Designing a minibinder for a Burkholderia VRR-NUC protein

The target is a Burkholderia protein containing a VRR-NUC domain. Its binding site combines hydrophobic side chains from strands and a helix with loops that offer aromatic rings and exposed backbone.

Target sequence: MKKLSTLEHEIEDRLVLGLARAGHLCLKFISPGFPGVPDRIVLTADGRVFFIECKAPNMPLRRTQPAVLGLLRKMGHRVEVIDTFAQVEQILAEVCA

Starting binder, 63 residues: MAAMSKASRRRAIRALKRLRRRLKRQLKAVSKSDSPDARFDKHVLKHVIKKIDEIIRILESMQ

The binder's first helix runs past target A45, L43 and V49 toward M75 and H77, while its second lies against target F29, F34, V68 and L71. The structures and binding effects described here may be plausible, but all are computed and none is measured. Each mutant is made from, and compared with, the best design so far, called the template.

What happens with Q26→K/D41→A, one edit in each binder helix?

Prediction: Affinity falls sharply. In the template, binder Q26 hydrogen-bonds to target H77 and the backbone of M75, while binder D41 rests against target L71. The mutant cannot be placed reliably on the target, and this pair alone cannot tell us which edit is responsible.

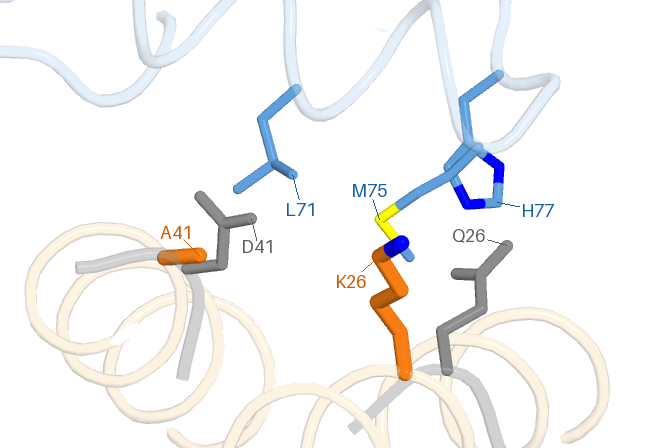
Q26→K/D41→A near target L71, M75 and H77, with old side chains in gray, new ones in orange and target residues in blue. Throughout, dashed lines are the polar contacts of just the one model drawn; the description keeps to bonds found in a majority of the models.

How does shortening a first-helix leucine, L23→A, affect the design?

Prediction: It ranks far lower. Leucine lies against target H77, whereas alanine only grazes M75. Farther along the helix, binder L16 loses target V49 and binder A15 loses target G47. Other contacts form, but the leucine's bulk may help seat the whole helix.

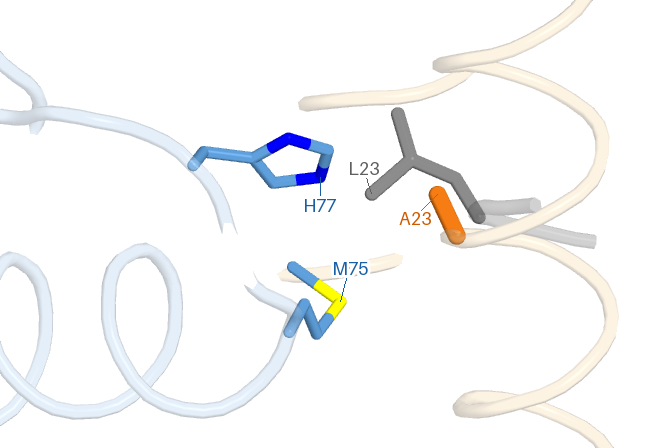
L23→A beside target M75 and H77.

What about V44→M/I52→Q, both in the second helix?

Prediction: This is expected to be a much weaker binder, with no dependable bound arrangement. Binder V44 normally fits among target F34, V68 and L71, and binder I52 meets target F29. Methionine could crowd the first spot, and polar glutamine could be a poor partner for the ring at the second.

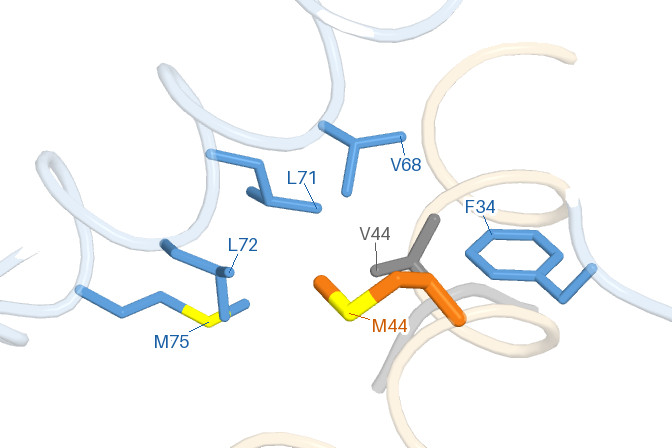
V44→M among target F34, V68, L71, L72 and M75.

Suppose the first helix takes S8→T/Q26→L. What follows?

Prediction: Affinity falls steeply, and the binder's position becomes uncertain. In the template, S8 hydrogen-bonds to the backbone of target A45. Threonine keeps a hydroxyl but adds a methyl group, while leucine cannot make the side-chain hydrogen bonds of binder Q26. Either edit could contribute.

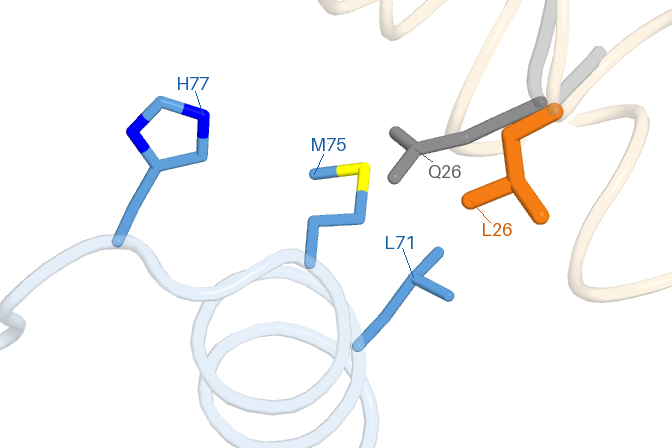
Q26→L near target L71, M75 and H77.

What does a larger ring, H47→Y, do in the second helix?

Prediction: The mutant ranks lower. Histidine hydrogen-bonds to target S31 and touches F34. Tyrosine instead bonds to the backbone of target P32 and F34 and lies against G33, F34 and V37. These richer local contacts do not explain the decline, though distant losses may: binder M4 leaves target H24 and L43, and binder S8 loses its hydrogen bond.

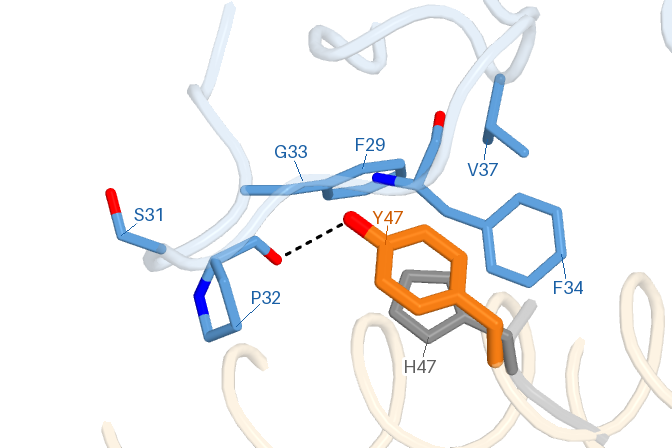
H47→Y with target F29, S31, P32, G33, F34 and V37.

How does Q26→R fare, placing a positive charge on the first helix?

Prediction: Affinity is essentially unchanged. Arginine keeps contact with target M75, but gives up both glutamine hydrogen bonds and approaches the like charge of target K74. New contacts from binder L23, F40 and L45 may compensate. Those two hydrogen bonds therefore appear replaceable, although the template keeps Q26.

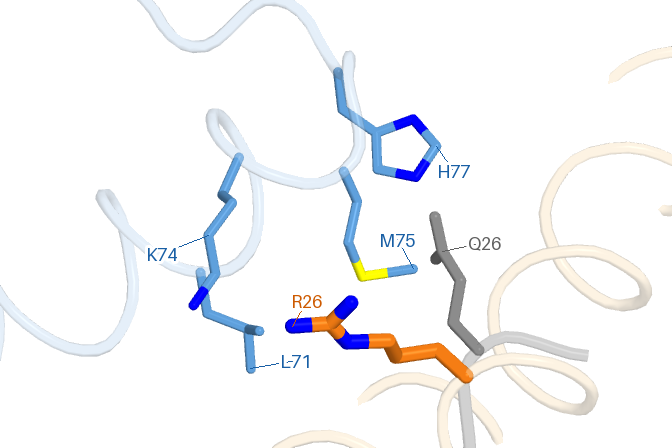
Q26→R near target L71, K74, M75 and H77.

And L16→H, in the middle of the first helix?

Prediction: It ranks far lower, and no trustworthy complex emerges. The leucine sits against L43 and V49 on the target's strands. Histidine probably suits this oily patch poorly, because burying its ring nitrogens without hydrogen-bond partners is costly.

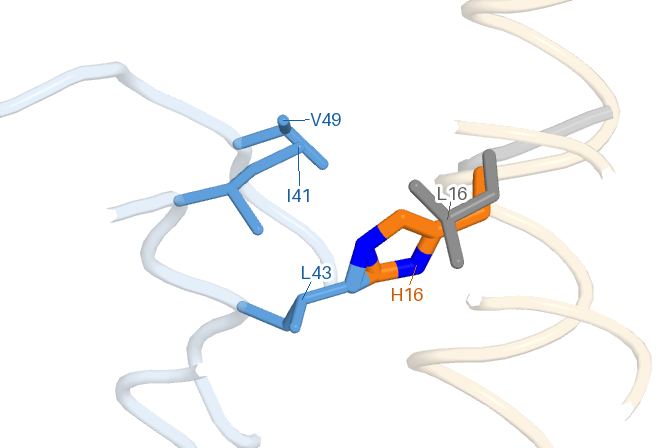
L16→H facing target I41, L43 and V49.

What comes of R22→H/Q26→I, a helical turn apart?

Prediction: A much weaker binder is expected. In the template, these residues hydrogen-bond to the backbone of target G76 and M75, respectively. Histidine has less reach than arginine, and isoleucine has no polar group in its side chain, but without a reliable placement the cause stays open.

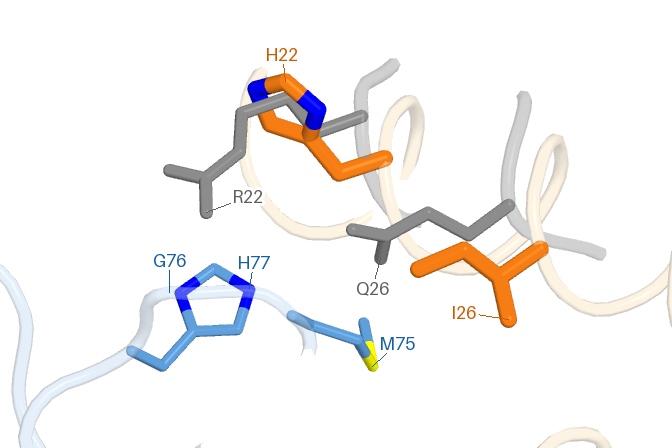
R22→H/Q26→I beside target M75, G76 and H77.

Where does M4→S/A15→Y land, with one side chain shrinking and another growing?

Prediction: It ranks far below the template, with its docking unresolved. Binder M4, in the opening loop, covers target H24, L25 and L43, and binder A15 sits against target G47. Serine may leave the first patch uncovered, or tyrosine may be too large for the second.

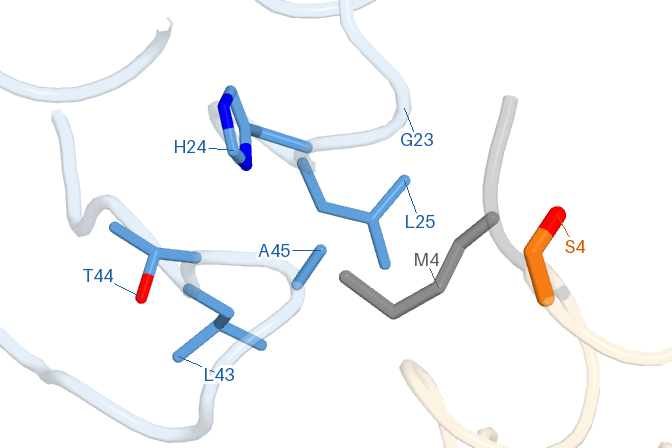
M4→S, overlaid on the template's pose, near target H24, L25, L43 and A45.

Does R22→S, in the first helix, change the picture?

Prediction: The ranking holds about level. Arginine's hydrogen bond to the backbone of target G76 disappears, and serine only brushes target H77. That bond seems to contribute little, perhaps because water can satisfy the same groups.

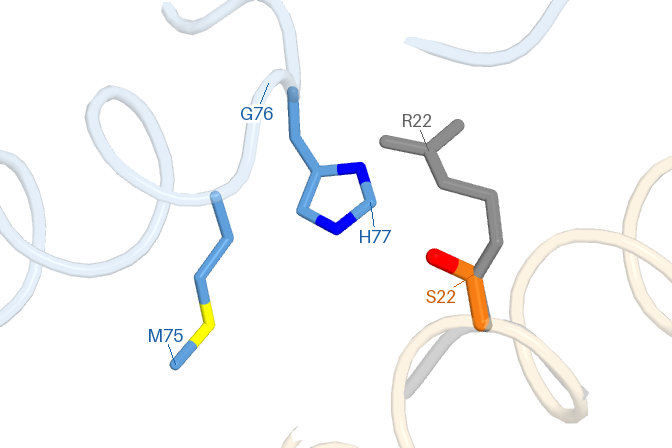
R22→S near target M75, G76 and H77.

What should we expect from R11→K/H47→Y, spanning both helices?

Prediction: Affinity falls a long way. Binder R11 bonds to the backbone of target A45 and leans on D46, whereas lysine hardly reaches that loop. Tyrosine again meets target P32, G33, F34 and V37, while binder V48 loses target F29. The decline exceeds that of H47→Y alone, suggesting that lysine adds a cost in this combination.

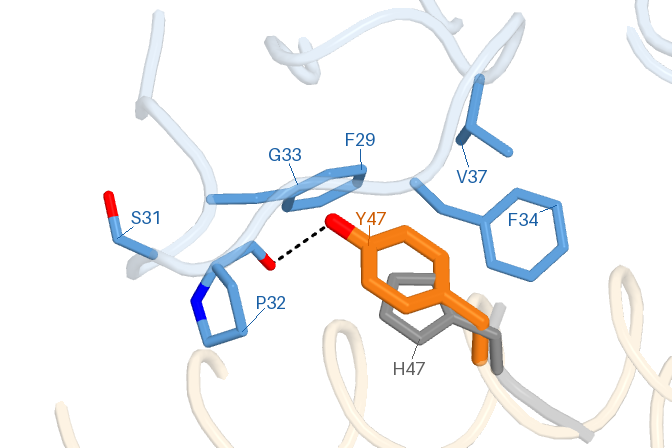
H47→Y against target F29, P32, G33, F34 and V37.

What happens when A15→G removes a methyl group from the first helix?

Prediction: Affinity rises. Alanine presses against target G47, while glycine only skims G47 and V49. Binder L19 gains contact with target V49, although binder M4 loses target L43. Glycine usually costs helix stability, but here it may let the helix settle closer to the target. This mutant becomes the template.

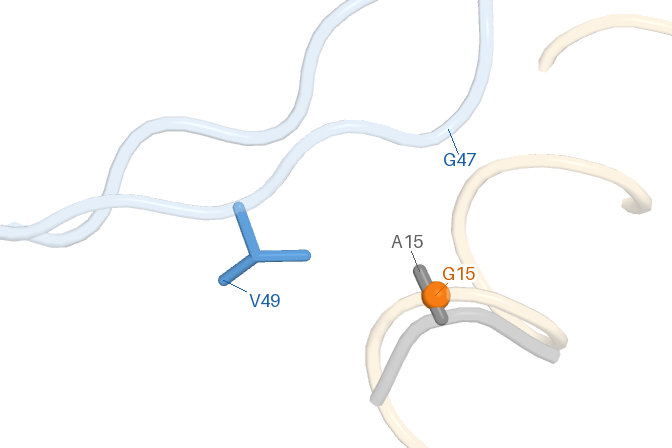
A15→G opposite target G47 and V49.

On this template, how does Q26→K/V48→M perform?

Prediction: It is expected to be a weaker binder. In the second helix, methionine keeps valine's contact with target F29 and also reaches F51 and L72. Lysine still touches target M75 but lacks glutamine's hydrogen bonds. Binder L19 loses target V49 and binder V44 loses target L71, so the pair may disturb more useful packing than it adds.

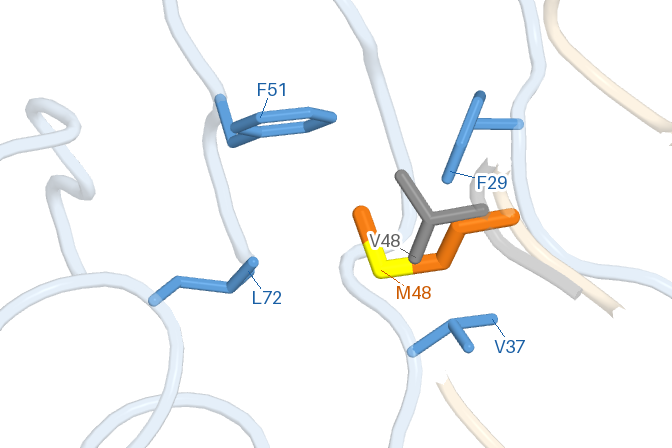
V48→M among target F29, V37, F51 and L72.

What of D41→A/H43→R, near the start of the second helix?

Prediction: The mutant ranks higher. Position 41 still meets target L71 and position 43 still meets target F34, while neighboring binder F40 gains target V68 and L71. Alanine favors helices and removes a charge beside a hydrophobic residue, and arginine can lie well against an aromatic ring, so either could help. Both edits join G15 in the template.

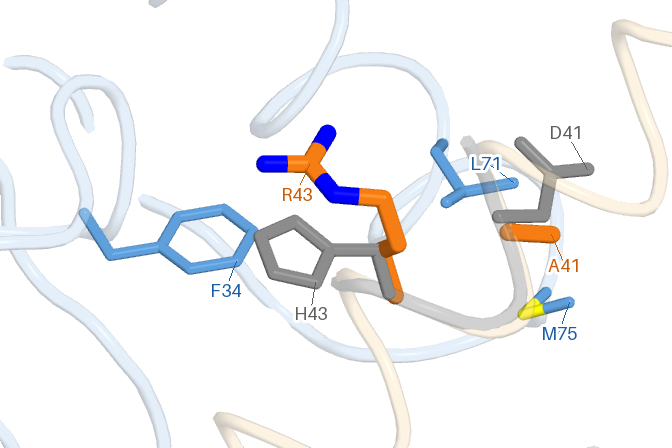
D41→A/H43→R near target F34, L71 and M75.

How does R11→K behave on its own?

Prediction: Affinity stays about the same. Lysine loses the hydrogen bond to the backbone of target A45 but retains contact with D46. The bond looks dispensable here, and the earlier cost of this edit probably depends on the surrounding sequence. The template keeps R11.

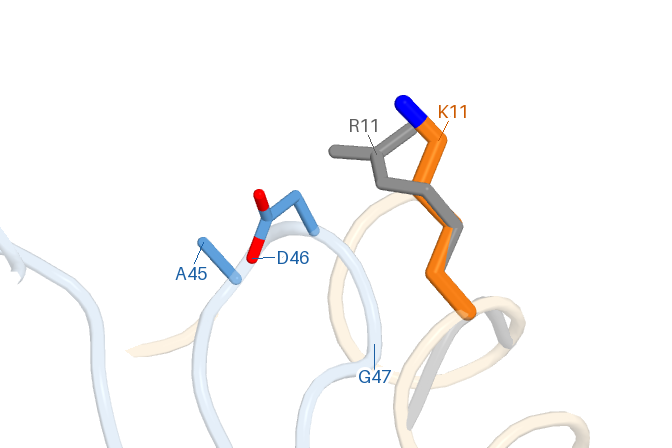
R11→K beside target A45, D46 and G47.

What follows from A12→R/L19→G, along one face of the first helix?

Prediction: The design ranks far lower and finds no well-defined position on the target. In the template, A12 touches target L43 and L19 touches target V49. Arginine may crowd a tight hydrophobic spot, while a second glycine removes a packing side chain and may loosen the helix.

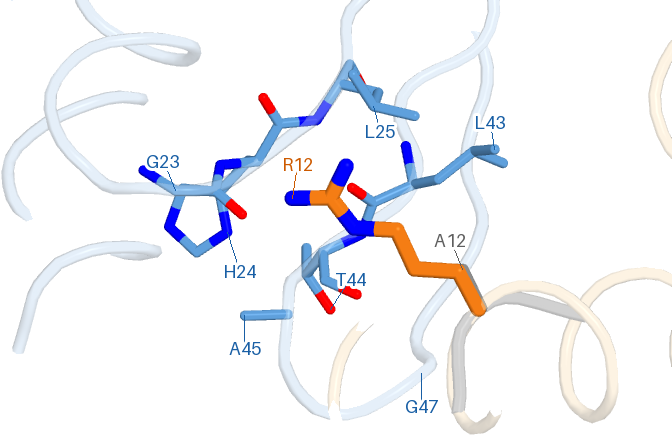
A12→R, overlaid on the template's pose, near target H24, L25, L43, T44 and A45.

And what does L23→R do, opposite target H77?

Prediction: Affinity falls greatly. Arginine keeps leucine's contact with target H77, and adds both packing and a backbone hydrogen bond at M75. However, binder R18, Q26 and K51 lose hydrogen bonds to target G47, H77 and F29, respectively. Together with the alanine result, this suggests that a medium-sized nonpolar side chain fits here. The template keeps L23.

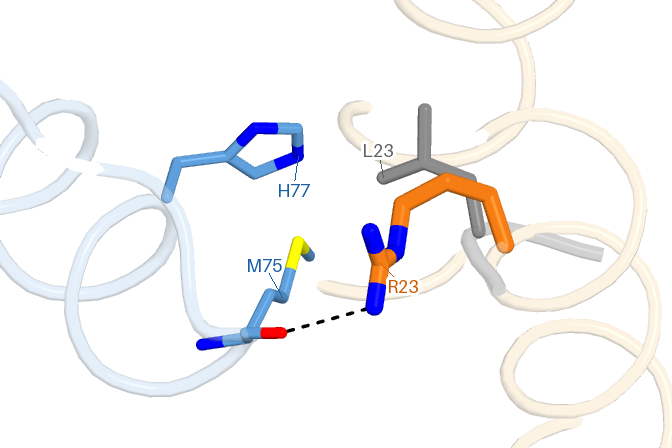
L23→R beside target M75 and H77.

The best design overall carries A15→G/D41→A/H43→R. It ranks higher than the starting binder, and its interface is predicted with confidence.

Final sequence: MAAMSKASRRRAIRGLKRLRRRLKRQLKAVSKSDSPDARFAKRVLKHVIKKIDEIIRILESMQ

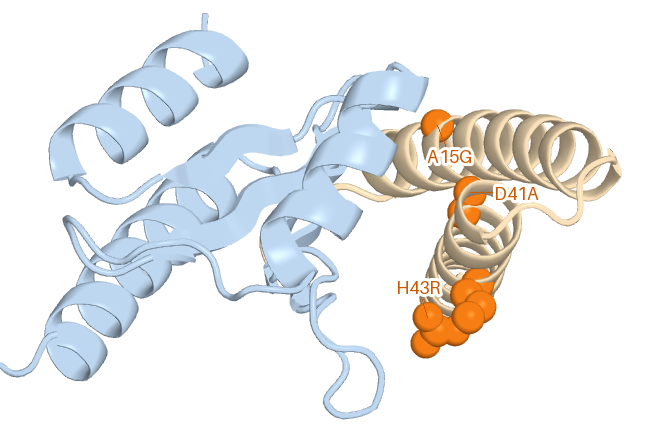
The final complex, with the target in pale blue, the binder in pale orange and the side chains that differ from the start as orange spheres.

So what does this target want from a binder? Along the first helix, the predictions favor leucine at position 16, against target L43 and V49, and at 23, against target H77. They prefer glycine to alanine at 15, opposite target G47. Binder M4, A12 and L19 also cover the target's strands, though they are edited only in pairs. On the second helix, binder F40, V44, V48 and I52 supply nonpolar packing across target F29, F34, V68 and L71, and alanine at 41 with arginine at 43 is favored as a pair.

The polar positions appear more forgiving, since binder R11, R22 and Q26 can each give up hydrogen bonds in a single edit with little change in predicted affinity, although every paired edit involving Q26 ranks lower. The predictions argue against histidine at 16, alanine or arginine at 23, and tyrosine at 47. They favor a close fit along both helices over extra local contacts gained at the expense of the rest of the interface.